The target is a BrnT family toxin from Pseudomonadota.

Target sequence: MEFEWDEAKSDWTRRERGFGFEEAALIFEGSVQTTLDDRRNYGEERLIAVGEVAGEVLVVVYTDRGSVRRIISARYANRKERMTWQLFAKH

Starting nanobody (VHH), numbered sequentially along the chain: QVQLQESGGGLVQAGGSLRLSCAASGSDFGLYDHGWYRQAPGKQRELVAAIRDDGDIDYANSVKGRFTISRDNAANTVYLQMNSLKPEDTAVYYCNVYLPSPLLRGEDYWGQGTQVTVSS

Backbone model:
Amino acid sequence: MEFEWDEAKSDWTRRERGFGFEEAALIFEGSVQTTLDDRRNYGEERLIAVGEVAGEVLVVVYTDRGSVRRIISARYANRKERMTWQLFAKH
Amino acid sequence: QVQLQESGGGLVQAGGSLRLSCAASGSDFGLYDHGWYRQAPGKQRELVAAIRDDGDIDYANSVKGRFTISRDNAANTVYLQMNSLKPEDTAVYYCNVYLPSPLLRGEDYWGQGTQVTVSS
Repeated sequence: MEFEWDEAKSDWTRRERGFGFEEAALIFEGSVQTTLDDRRNYGEERLIAVGEVAGEVLVVVYTDRGSVRRIISARYANRKERMTWQLFAKH
Repeated sequence: QVQLQESGGGLVQAGGSLRLSCAASGSDFGLYDHGWYRQAPGKQRELVAAIRDDGDIDYANSVKGRFTISRDNAANTVYLQMNSLKPEDTAVYYCNVYLPSPLLRGEDYWGQGTQVTVSS
């Protein structure tokens, strides 16, 4: 799986949230929960994944373009999401 | 739980301007997608403008160039600056916050709405 992203957005995320998209991409090496992001017409299908890297639960918005996954945005999971994630991880 | 309070609506002549504000409560303000929707009588609620947590902005085609969404994370407030108003913009305007998530079936909160009436 190859990844791509907007470097300015990754740099903004690193400054504001403490991690870049290179770290966010690592959630896809483990188990993820996904859904379609269909609140708006984006011109292509956007997906939302929740996964874990280095003990942190992240939420990543992405789209697939052939064999390349484009990371659009990434954030830490909030407390409710982390609690729900822990229930999934134990099953 | 997020609570939303809209303000700034009212009656204005065509060609005029209004600024809507949406004050939000809650600790996760910077994580939400924020939006303004509107609903005219007998019509479905439609998106007007949205701003994602990372700053990406989307506008309905009918308002591009006339409306501007902005966000002040320190004040927990989202704004909609509405310029060059037309009678077709008459509607109840709703503030929305949304947290897209596979785990929580999407957290989705709405304000009570503020009326905007544009007279010709």

All structures here are predicted, and every effect on binding is judged from those computed complexes rather than measured.

## Round 1

The starting design, the first template, receives Arg52→Ile in CDR2 and Leu103→Tyr in CDR3. Arg52 forms a salt bridge with target Asp37 and a hydrogen bond with Tyr42, close to the like charges of Arg40 and Arg46. Leu103 packs against target Gln33, Val50, Glu81, Thr84, Trp85 and Phe88.

The variant ranks worse and has no reliable pose. Tyrosine may be too bulky for the leucine's pocket, though either mutation could be responsible. The template stays.

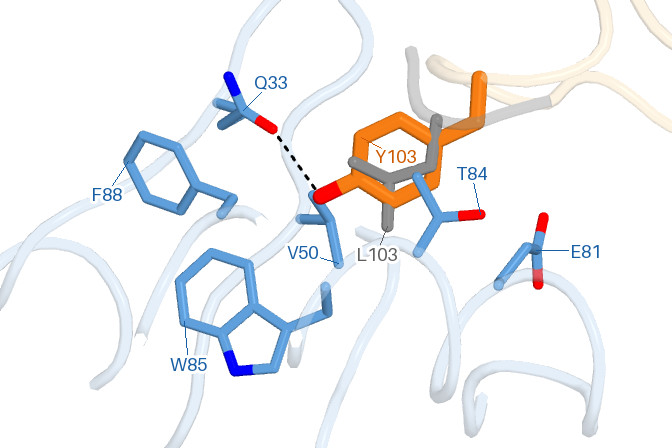
Leu103→Tyr among target Gln33, Val50, Trp85 and Phe88, with the old side chain gray, the new one orange and the target's residues blue. Only one of the repeated predictions is pictured each time, with dashes for its possible hydrogen bonds; the discussion ignores those that don't recur across predictions.

## Round 2

Both mutations are in CDR1: Gly30→Tyr and His34→Asp. Gly30 only grazes target Arg17, and His34 has similarly slight contact with target Arg40.

Predicted binding is far weaker, and the pair is dropped. The binder cannot be placed with confidence, and such light contacts do not explain why. The loop's shape may depend on these residues.

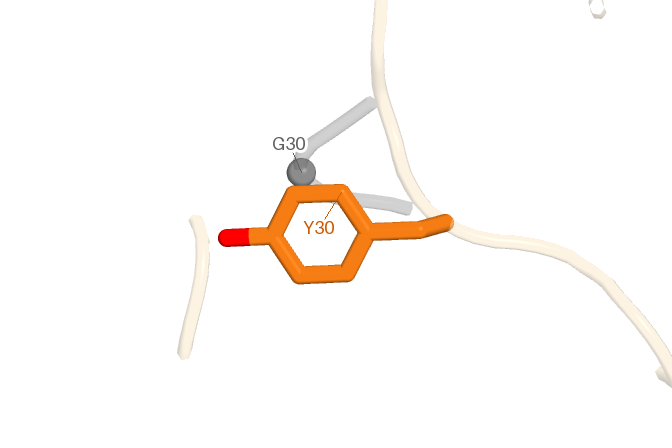
Gly30→Tyr overlaid on the template's pose, with no target residue near enough to draw.

## Round 3

Gly30→Phe in CDR1 joins Leu103→Arg and Leu104→His in CDR3. Gly30 brushes target Arg17, Leu103 fills the pocket by target Val50 and Trp85, and Leu104 lies against target Lys80 and Glu81.

This set scores far below the template and is discarded. No dependable complex emerges. Burying a charge at 103 is a plausible cost, although a ring replacing Gly30 is also a suspect.

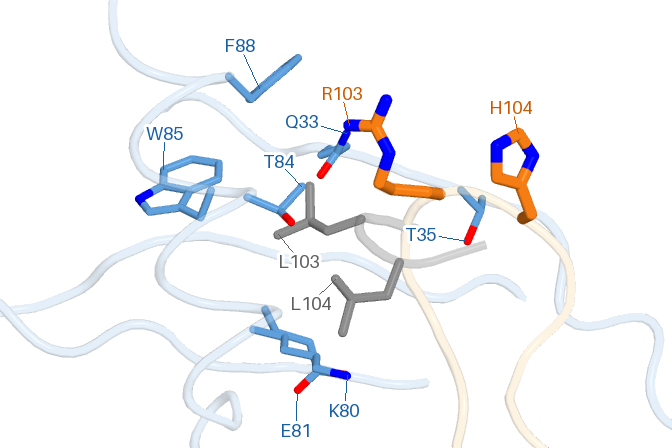
Leu103→Arg and Leu104→His near target Lys80, Glu81, Trp85 and Phe88.

## Round 4

Tyr98→Glu and Leu99→Ser alter neighbors in CDR3. Tyr98 rests on target Arg39, and Leu99 on target Arg75.

The mutations are expected to hurt badly and are not kept. The pose is uncertain. Arginine offers a hydrocarbon stem as well as a charge, and the smaller, polar replacements probably give up packing against it.

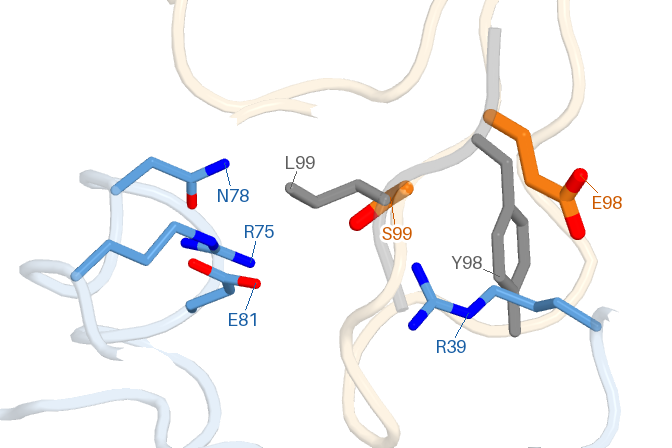
Tyr98→Glu and Leu99→Ser with target Arg39, Arg75, Asn78 and Glu81.

## Round 5

Asp53→Tyr in CDR2 is paired with Ser101→Gly in CDR3. Asp53 makes a salt bridge with target Arg17, while Ser101 packs against target Glu81 and hydrogen-bonds to it.

The variant ranks far worse, so the template stands. There is no trustworthy pose to inspect. Glycine removes the hydroxyl and may loosen CDR3, but its effect cannot be separated from the tyrosine's.

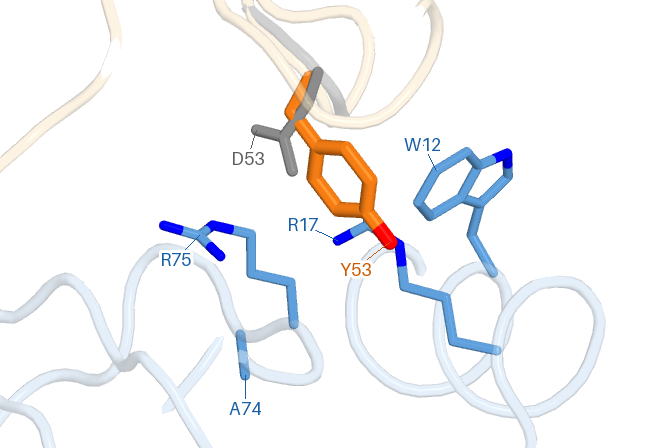
Asp53→Tyr overlaid on the template's pose, near target Trp12, Arg17, Ala74 and Arg75.

## Round 6

Each CDR takes a mutation: Asp33→Tyr, Asp54→Gln and Pro102→Asn. Asp33 pairs with target Arg40, and Asp54 pairs with target Lys9 while touching Trp12. Pro102 sits on the target's strands, against Gln33, Thr34, Thr35, Ile48 and Val50.

Far weaker predicted binding rules out this set, and no convincing pose is found. Removing acids that face basic residues and putting an amide on a partly nonpolar surface could both contribute.

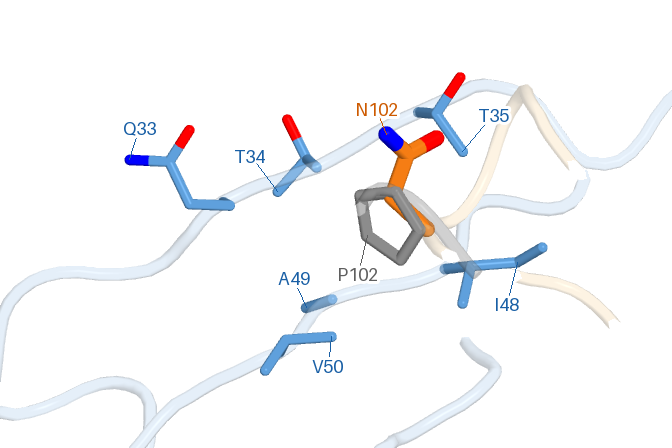
Pro102→Asn overlaid on the template's pose, by target Thr34, Thr35, Ile48 and Val50.

## Round 7

Pro102→Val and Leu103→Val change adjacent CDR3 residues. Pro102 covers the strand surface around target Ile48, and Leu103 reaches from target Val50 to the helix bearing Trp85 and Phe88.

The pair scores below the template and is set aside. Val102 retains the proline's contacts and adds target Ala49, but Val103 touches only target Glu81 and Thr84. Binder Glu107 also loses its hydrogen bond to target Asn78. The likeliest explanation is that valine is too short to fill the pocket at 103.

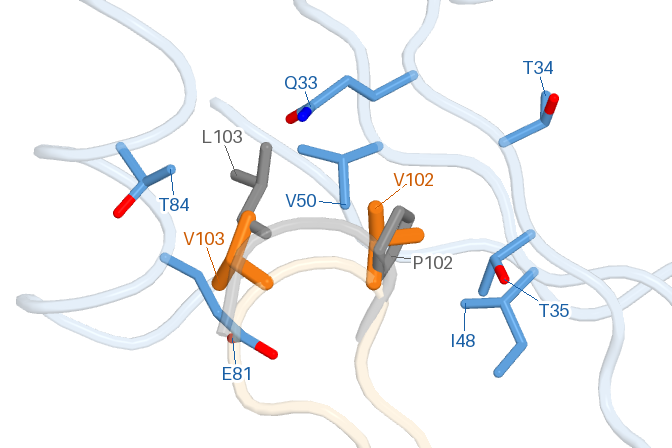
Pro102→Val and Leu103→Val with target Ile48, Val50, Glu81 and Thr84.

## Round 8

CDR3 receives Tyr98→Arg and Leu103→Ile. Tyr98 leans on target Arg39, and Leu103 occupies the pocket lined by target Val50, Trp85 and Phe88.

The variant ranks better and becomes the template. Ile103 preserves all the leucine's contacts, while Arg98 still packs on target Arg39 and adds a salt bridge to Asp38. Binder Asp33 and Asp58 gain salt bridges to target Arg39 and Arg40 respectively, although binder Asn96 loses its hydrogen bond to Arg39. Better charge pairing along this target loop may explain the gain, but neither mutation is tested alone.

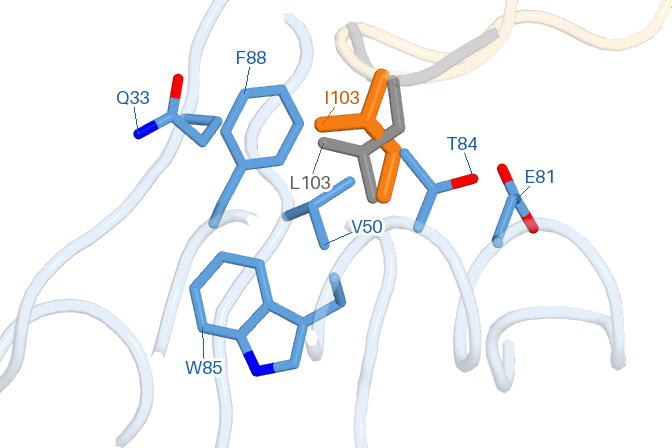
Leu103→Ile among target Gln33, Val50, Trp85 and Phe88.

## Round 9

Arg52→Phe and Asp56→Leu in CDR2 come with Arg105→Tyr in CDR3. Arg52 bonds to target Asp37 and Tyr42, Asp56 pairs with target Lys9, and Arg105 has no lasting contact.

The set is expected to hurt greatly, and the template is unchanged. The binder's placement becomes unreliable. Stripping several charges at once may cost more than the new packing can repay, but no single cause stands out.

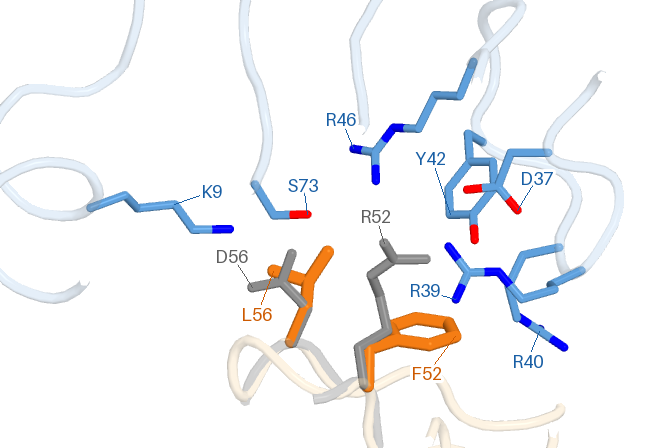
Arg52→Phe and Asp56→Leu overlaid on the template's pose, near target Lys9, Asp37, Arg40 and Tyr42.

## Round 10

The mutations are Pro100→Thr, Leu104→Phe and Arg105→Gly, all in CDR3. Pro100 touches target Arg39, and its backbone hydrogen-bonds to Arg75. Leu104 lies on target Lys80 and Glu81, while Arg105 has no steady partner.

Predicted binding is weaker, and none is carried forward. Thr100 adds packing on target Ile48 but lacks the backbone bond. Phe104 merely repeats the leucine's contacts, and Gly105 makes no persistent ones. The missing bond, or a more flexible loop, may account for the decline.

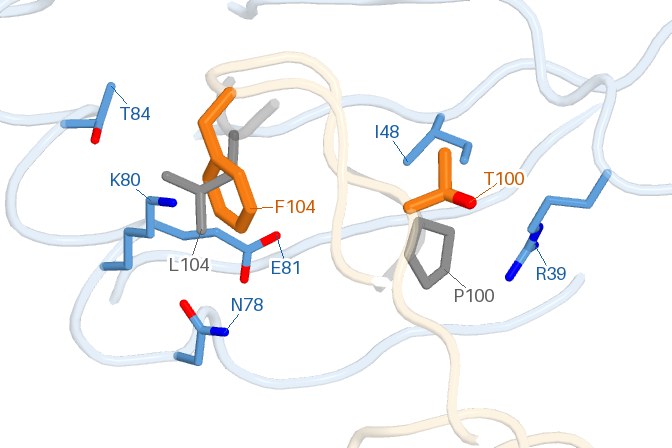
Pro100→Thr and Leu104→Phe with target Arg39, Ile48, Lys80 and Glu81.

## Round 11

Arg52→Tyr in CDR2 accompanies Ile103→Thr in CDR3. Arg52 engages target Asp37 and Tyr42 near the positive Arg39 and Arg46. Ile103 fills the pocket by target Val50, Trp85 and Phe88.

The variant scores far below the template, which is retained. Its pose is unresolved. Threonine is shorter and more polar than isoleucine, so the shortfall seen with valine makes position 103 the likelier cause.

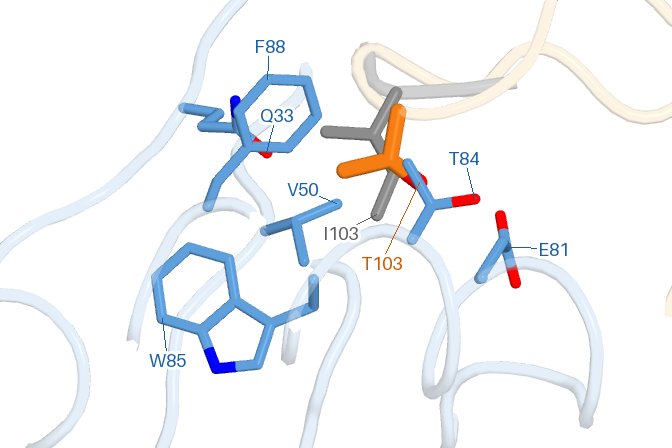
Ile103→Thr with target Val50, Thr84, Trp85 and Phe88.

## Round 12

Asp28→Ile in CDR1 is combined with Arg105→Phe in CDR3. Asp28 makes only glancing contact with target Asn78, and Arg105 has no consistent partner.

The pair ranks far worse and is dropped. No credible pose is predicted, and the contacts offer no explanation. Both mutations add nonpolar groups where there may be little to bury them against.

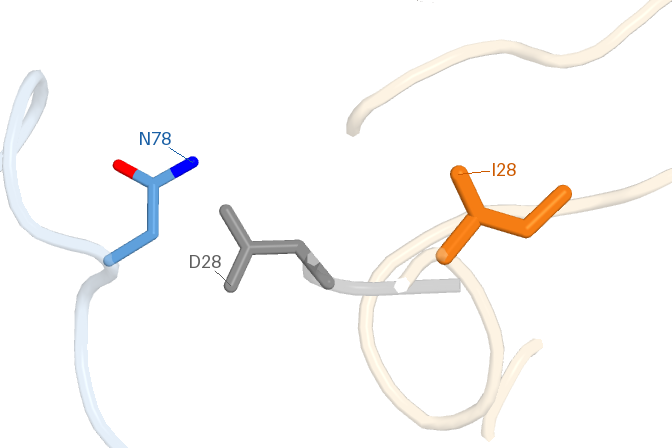
Asp28→Ile overlaid on the template's pose, beside target Asn78.

## Round 13

This round tries Leu31→Phe in CDR1 and Asp58→Ser in CDR2. Leu31 lightly touches target Arg75 and Asn78. Asp58 both packs against target Arg40 and forms a salt bridge with it.

Predicted binding is much weaker, so the template holds. The complex is too uncertain to read. Serine offers Arg40 neither a charge nor much surface, and the ring at 31 may also fit poorly.

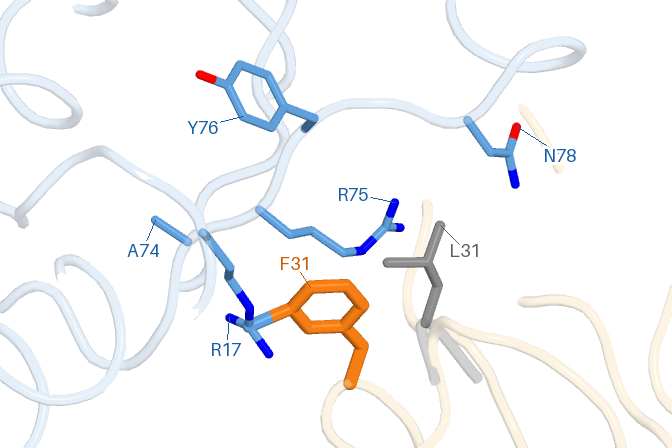
Leu31→Phe near target Arg17, Arg75, Tyr76 and Asn78.

## Round 14

Asp58→Ser in CDR2 returns, now with Leu99→Lys in CDR3. Asp58 pairs with target Arg40, and Leu99 packs against target Arg75.

This combination ranks far worse and is discarded, again without a reliable pose. Lysine would bring a positive charge close to Arg75. The serine shared with the previous round is also suspect, though it is never isolated.

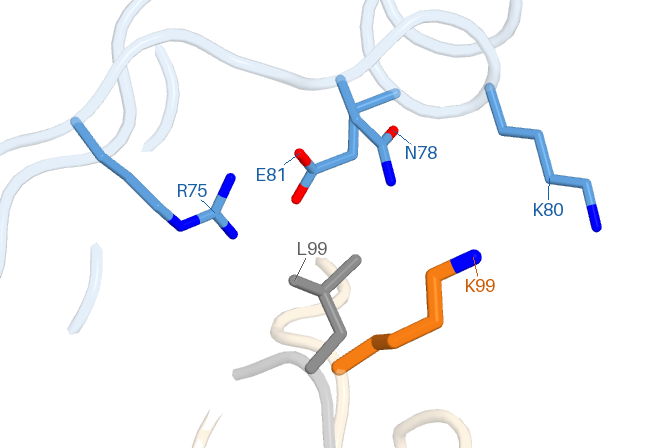
Leu99→Lys overlaid on the template's pose, near target Arg75, Asn78, Lys80 and Glu81.

## Round 15

Arg52→Tyr in CDR2 joins Pro100→Val and Leu104→Asn in CDR3. Arg52 bonds to target Asp37 and Tyr42 but sits near Arg39 and Arg46. Pro100 contacts target Arg39 and, through its backbone, Arg75. Leu104 rests on target Lys80 and Glu81.

The set scores above the template and replaces it. Tyr52 packs on target Arg40, giving up the arginine's bonds along with its likely repulsion. Val100 keeps the backbone bond and adds target Ile48, while Asn104 hydrogen-bonds to target Thr84 and the backbone of Lys80. Binder Gly30, Asp56 and Glu107 gain polar contacts with target Arg17, Arg40 and Asn78 respectively.

Any of the mutations may contribute. Since Tyr52 is tolerated here, the result in round 11 points more strongly to Thr103.

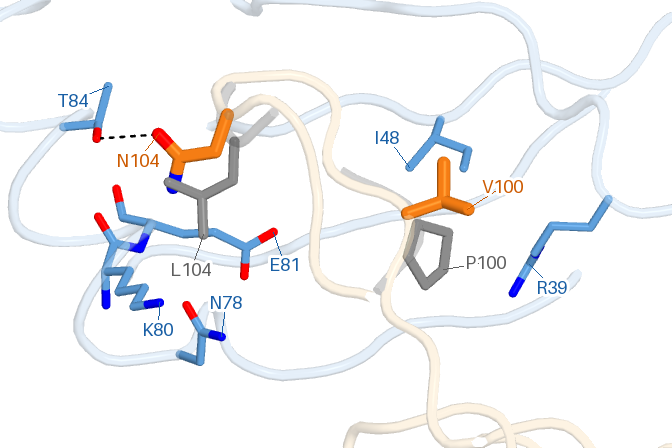
Pro100→Val and Leu104→Asn with target Arg39, Ile48, Lys80 and Thr84.

## Round 16

The mutations are Asp56→Met in CDR2 and Ile103→Tyr in CDR3. Asp56 now pairs with target Arg40, and Ile103 packs on target Val50, Glu81, Thr84 and Trp85.

They are expected to hurt severely and are not kept. Met56 hardly reaches Arg40, while Tyr103 hydrogen-bonds to target Gln33 but loses Trp85. The binder shifts, and its Asp54 trades target Lys9 for Arg46. An oversized ring in the pocket and the lost salt bridge could both drive this movement.

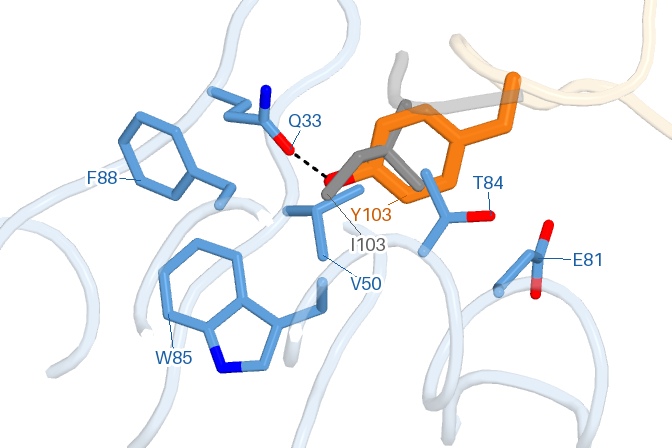
Ile103→Tyr among target Gln33, Val50, Glu81 and Trp85.

## Round 17

CDR2 takes Asp53→Phe and Asp58→Leu. Asp53 forms salt bridges with target Arg17 and Arg39, plus a backbone hydrogen bond with Arg17. Asp58 pairs with target Arg40.

Predicted binding is stronger, making this the new template. Phe53 retains the backbone bond and packs on target Val61, Ser73, Ala74 and Arg75. Leu58 lies against target Arg40, which loses its salt bridge to binder Asp56 as well.

The added nonpolar packing apparently outweighs the lost charge pairs, though the credit cannot be divided. The similar Tyr53 in round 5 may have suffered from its hydroxyl or from the accompanying Gly101.

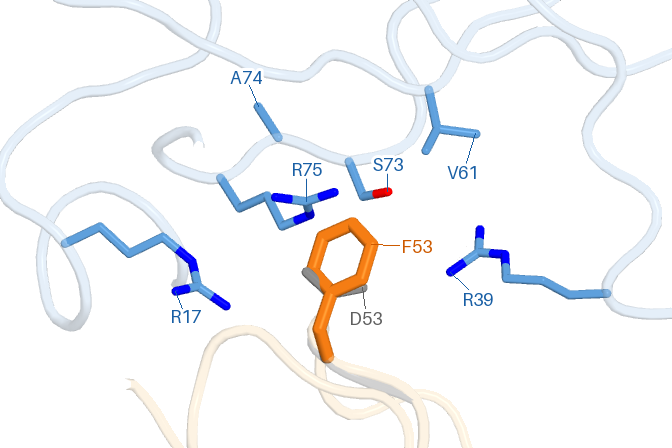
Asp53→Phe with target Arg17, Val61, Ser73, Ala74 and Arg75.

## Round 18

Asp54→Tyr and Asp56→Ser in CDR2 come with Glu107→Ile in CDR3. Both aspartates form salt bridges with target Lys9, and Asp54 also touches Ser73. Glu107 hydrogen-bonds to target Asn78.

The variant ranks far worse and is dropped. No dependable pose remains. Lys9 loses its acidic partners and isoleucine cannot replace the bond to Asn78, either of which could matter.

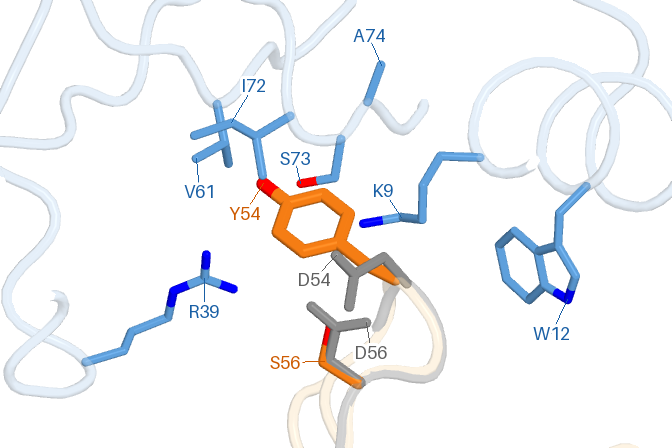
Asp54→Tyr and Asp56→Ser overlaid on the template's pose, near target Lys9, Trp12 and Ser73.

## The resulting design

The best design comes from round 17. It ranks far better than the start and has a confidently predicted interface. It carries Arg52→Tyr, Asp53→Phe, Asp58→Leu, Tyr98→Arg, Pro100→Val, Leu103→Ile and Leu104→Asn.

Final sequence: QVQLQESGGGLVQAGGSLRLSCAASGSDFGLYDHGWYRQAPGKQRELVAAIYFDGDILYANSVKGRFTISRDNAANTVYLQMNSLKPEDTAVYYCNVRLVSPINRGEDYWGQGTQVTVSS

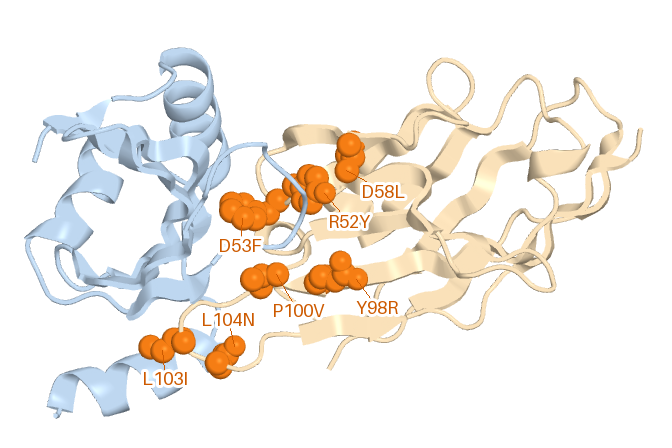
The whole final complex, with the target pale blue, the binder pale orange and side chains that differ from the start as orange spheres.

## What the target wants

The predictions favor a nonpolar CDR3 tip, with binder Val100 and Pro102 on the strands around target Ile48 and isoleucine or leucine at 103 in the pocket by target Val50, Trp85 and Phe88. Around the tip, they favor keeping binder Leu99 against target Arg75, Ser101 bonded to target Glu81, and Glu107 bonded to target Asn78. Binder Arg98 and Asn104 arrive in improving rounds but lack steady contacts in the final model, so their roles are less certain.

In CDR2, the models favor phenylalanine at 53 on the patch by target Val61 and Ala74, with tyrosine at 52 and leucine at 58 against target Arg40. Acids remain at binder 54 and 56, facing target Lys9, and at CDR1 position 33, facing target Arg39.

Because mutations always come in groups, the cautions are inferences. The predictions disfavor shorter, polar, charged or aromatic residues at binder 103, polar replacements at 99, serine at 58, rings at 30, and loss of the acids facing target Lys9. Nonpolar bulk appears useful where the target offers a surface to receive it, and is best avoided at peripheral binder positions such as 28 and 105.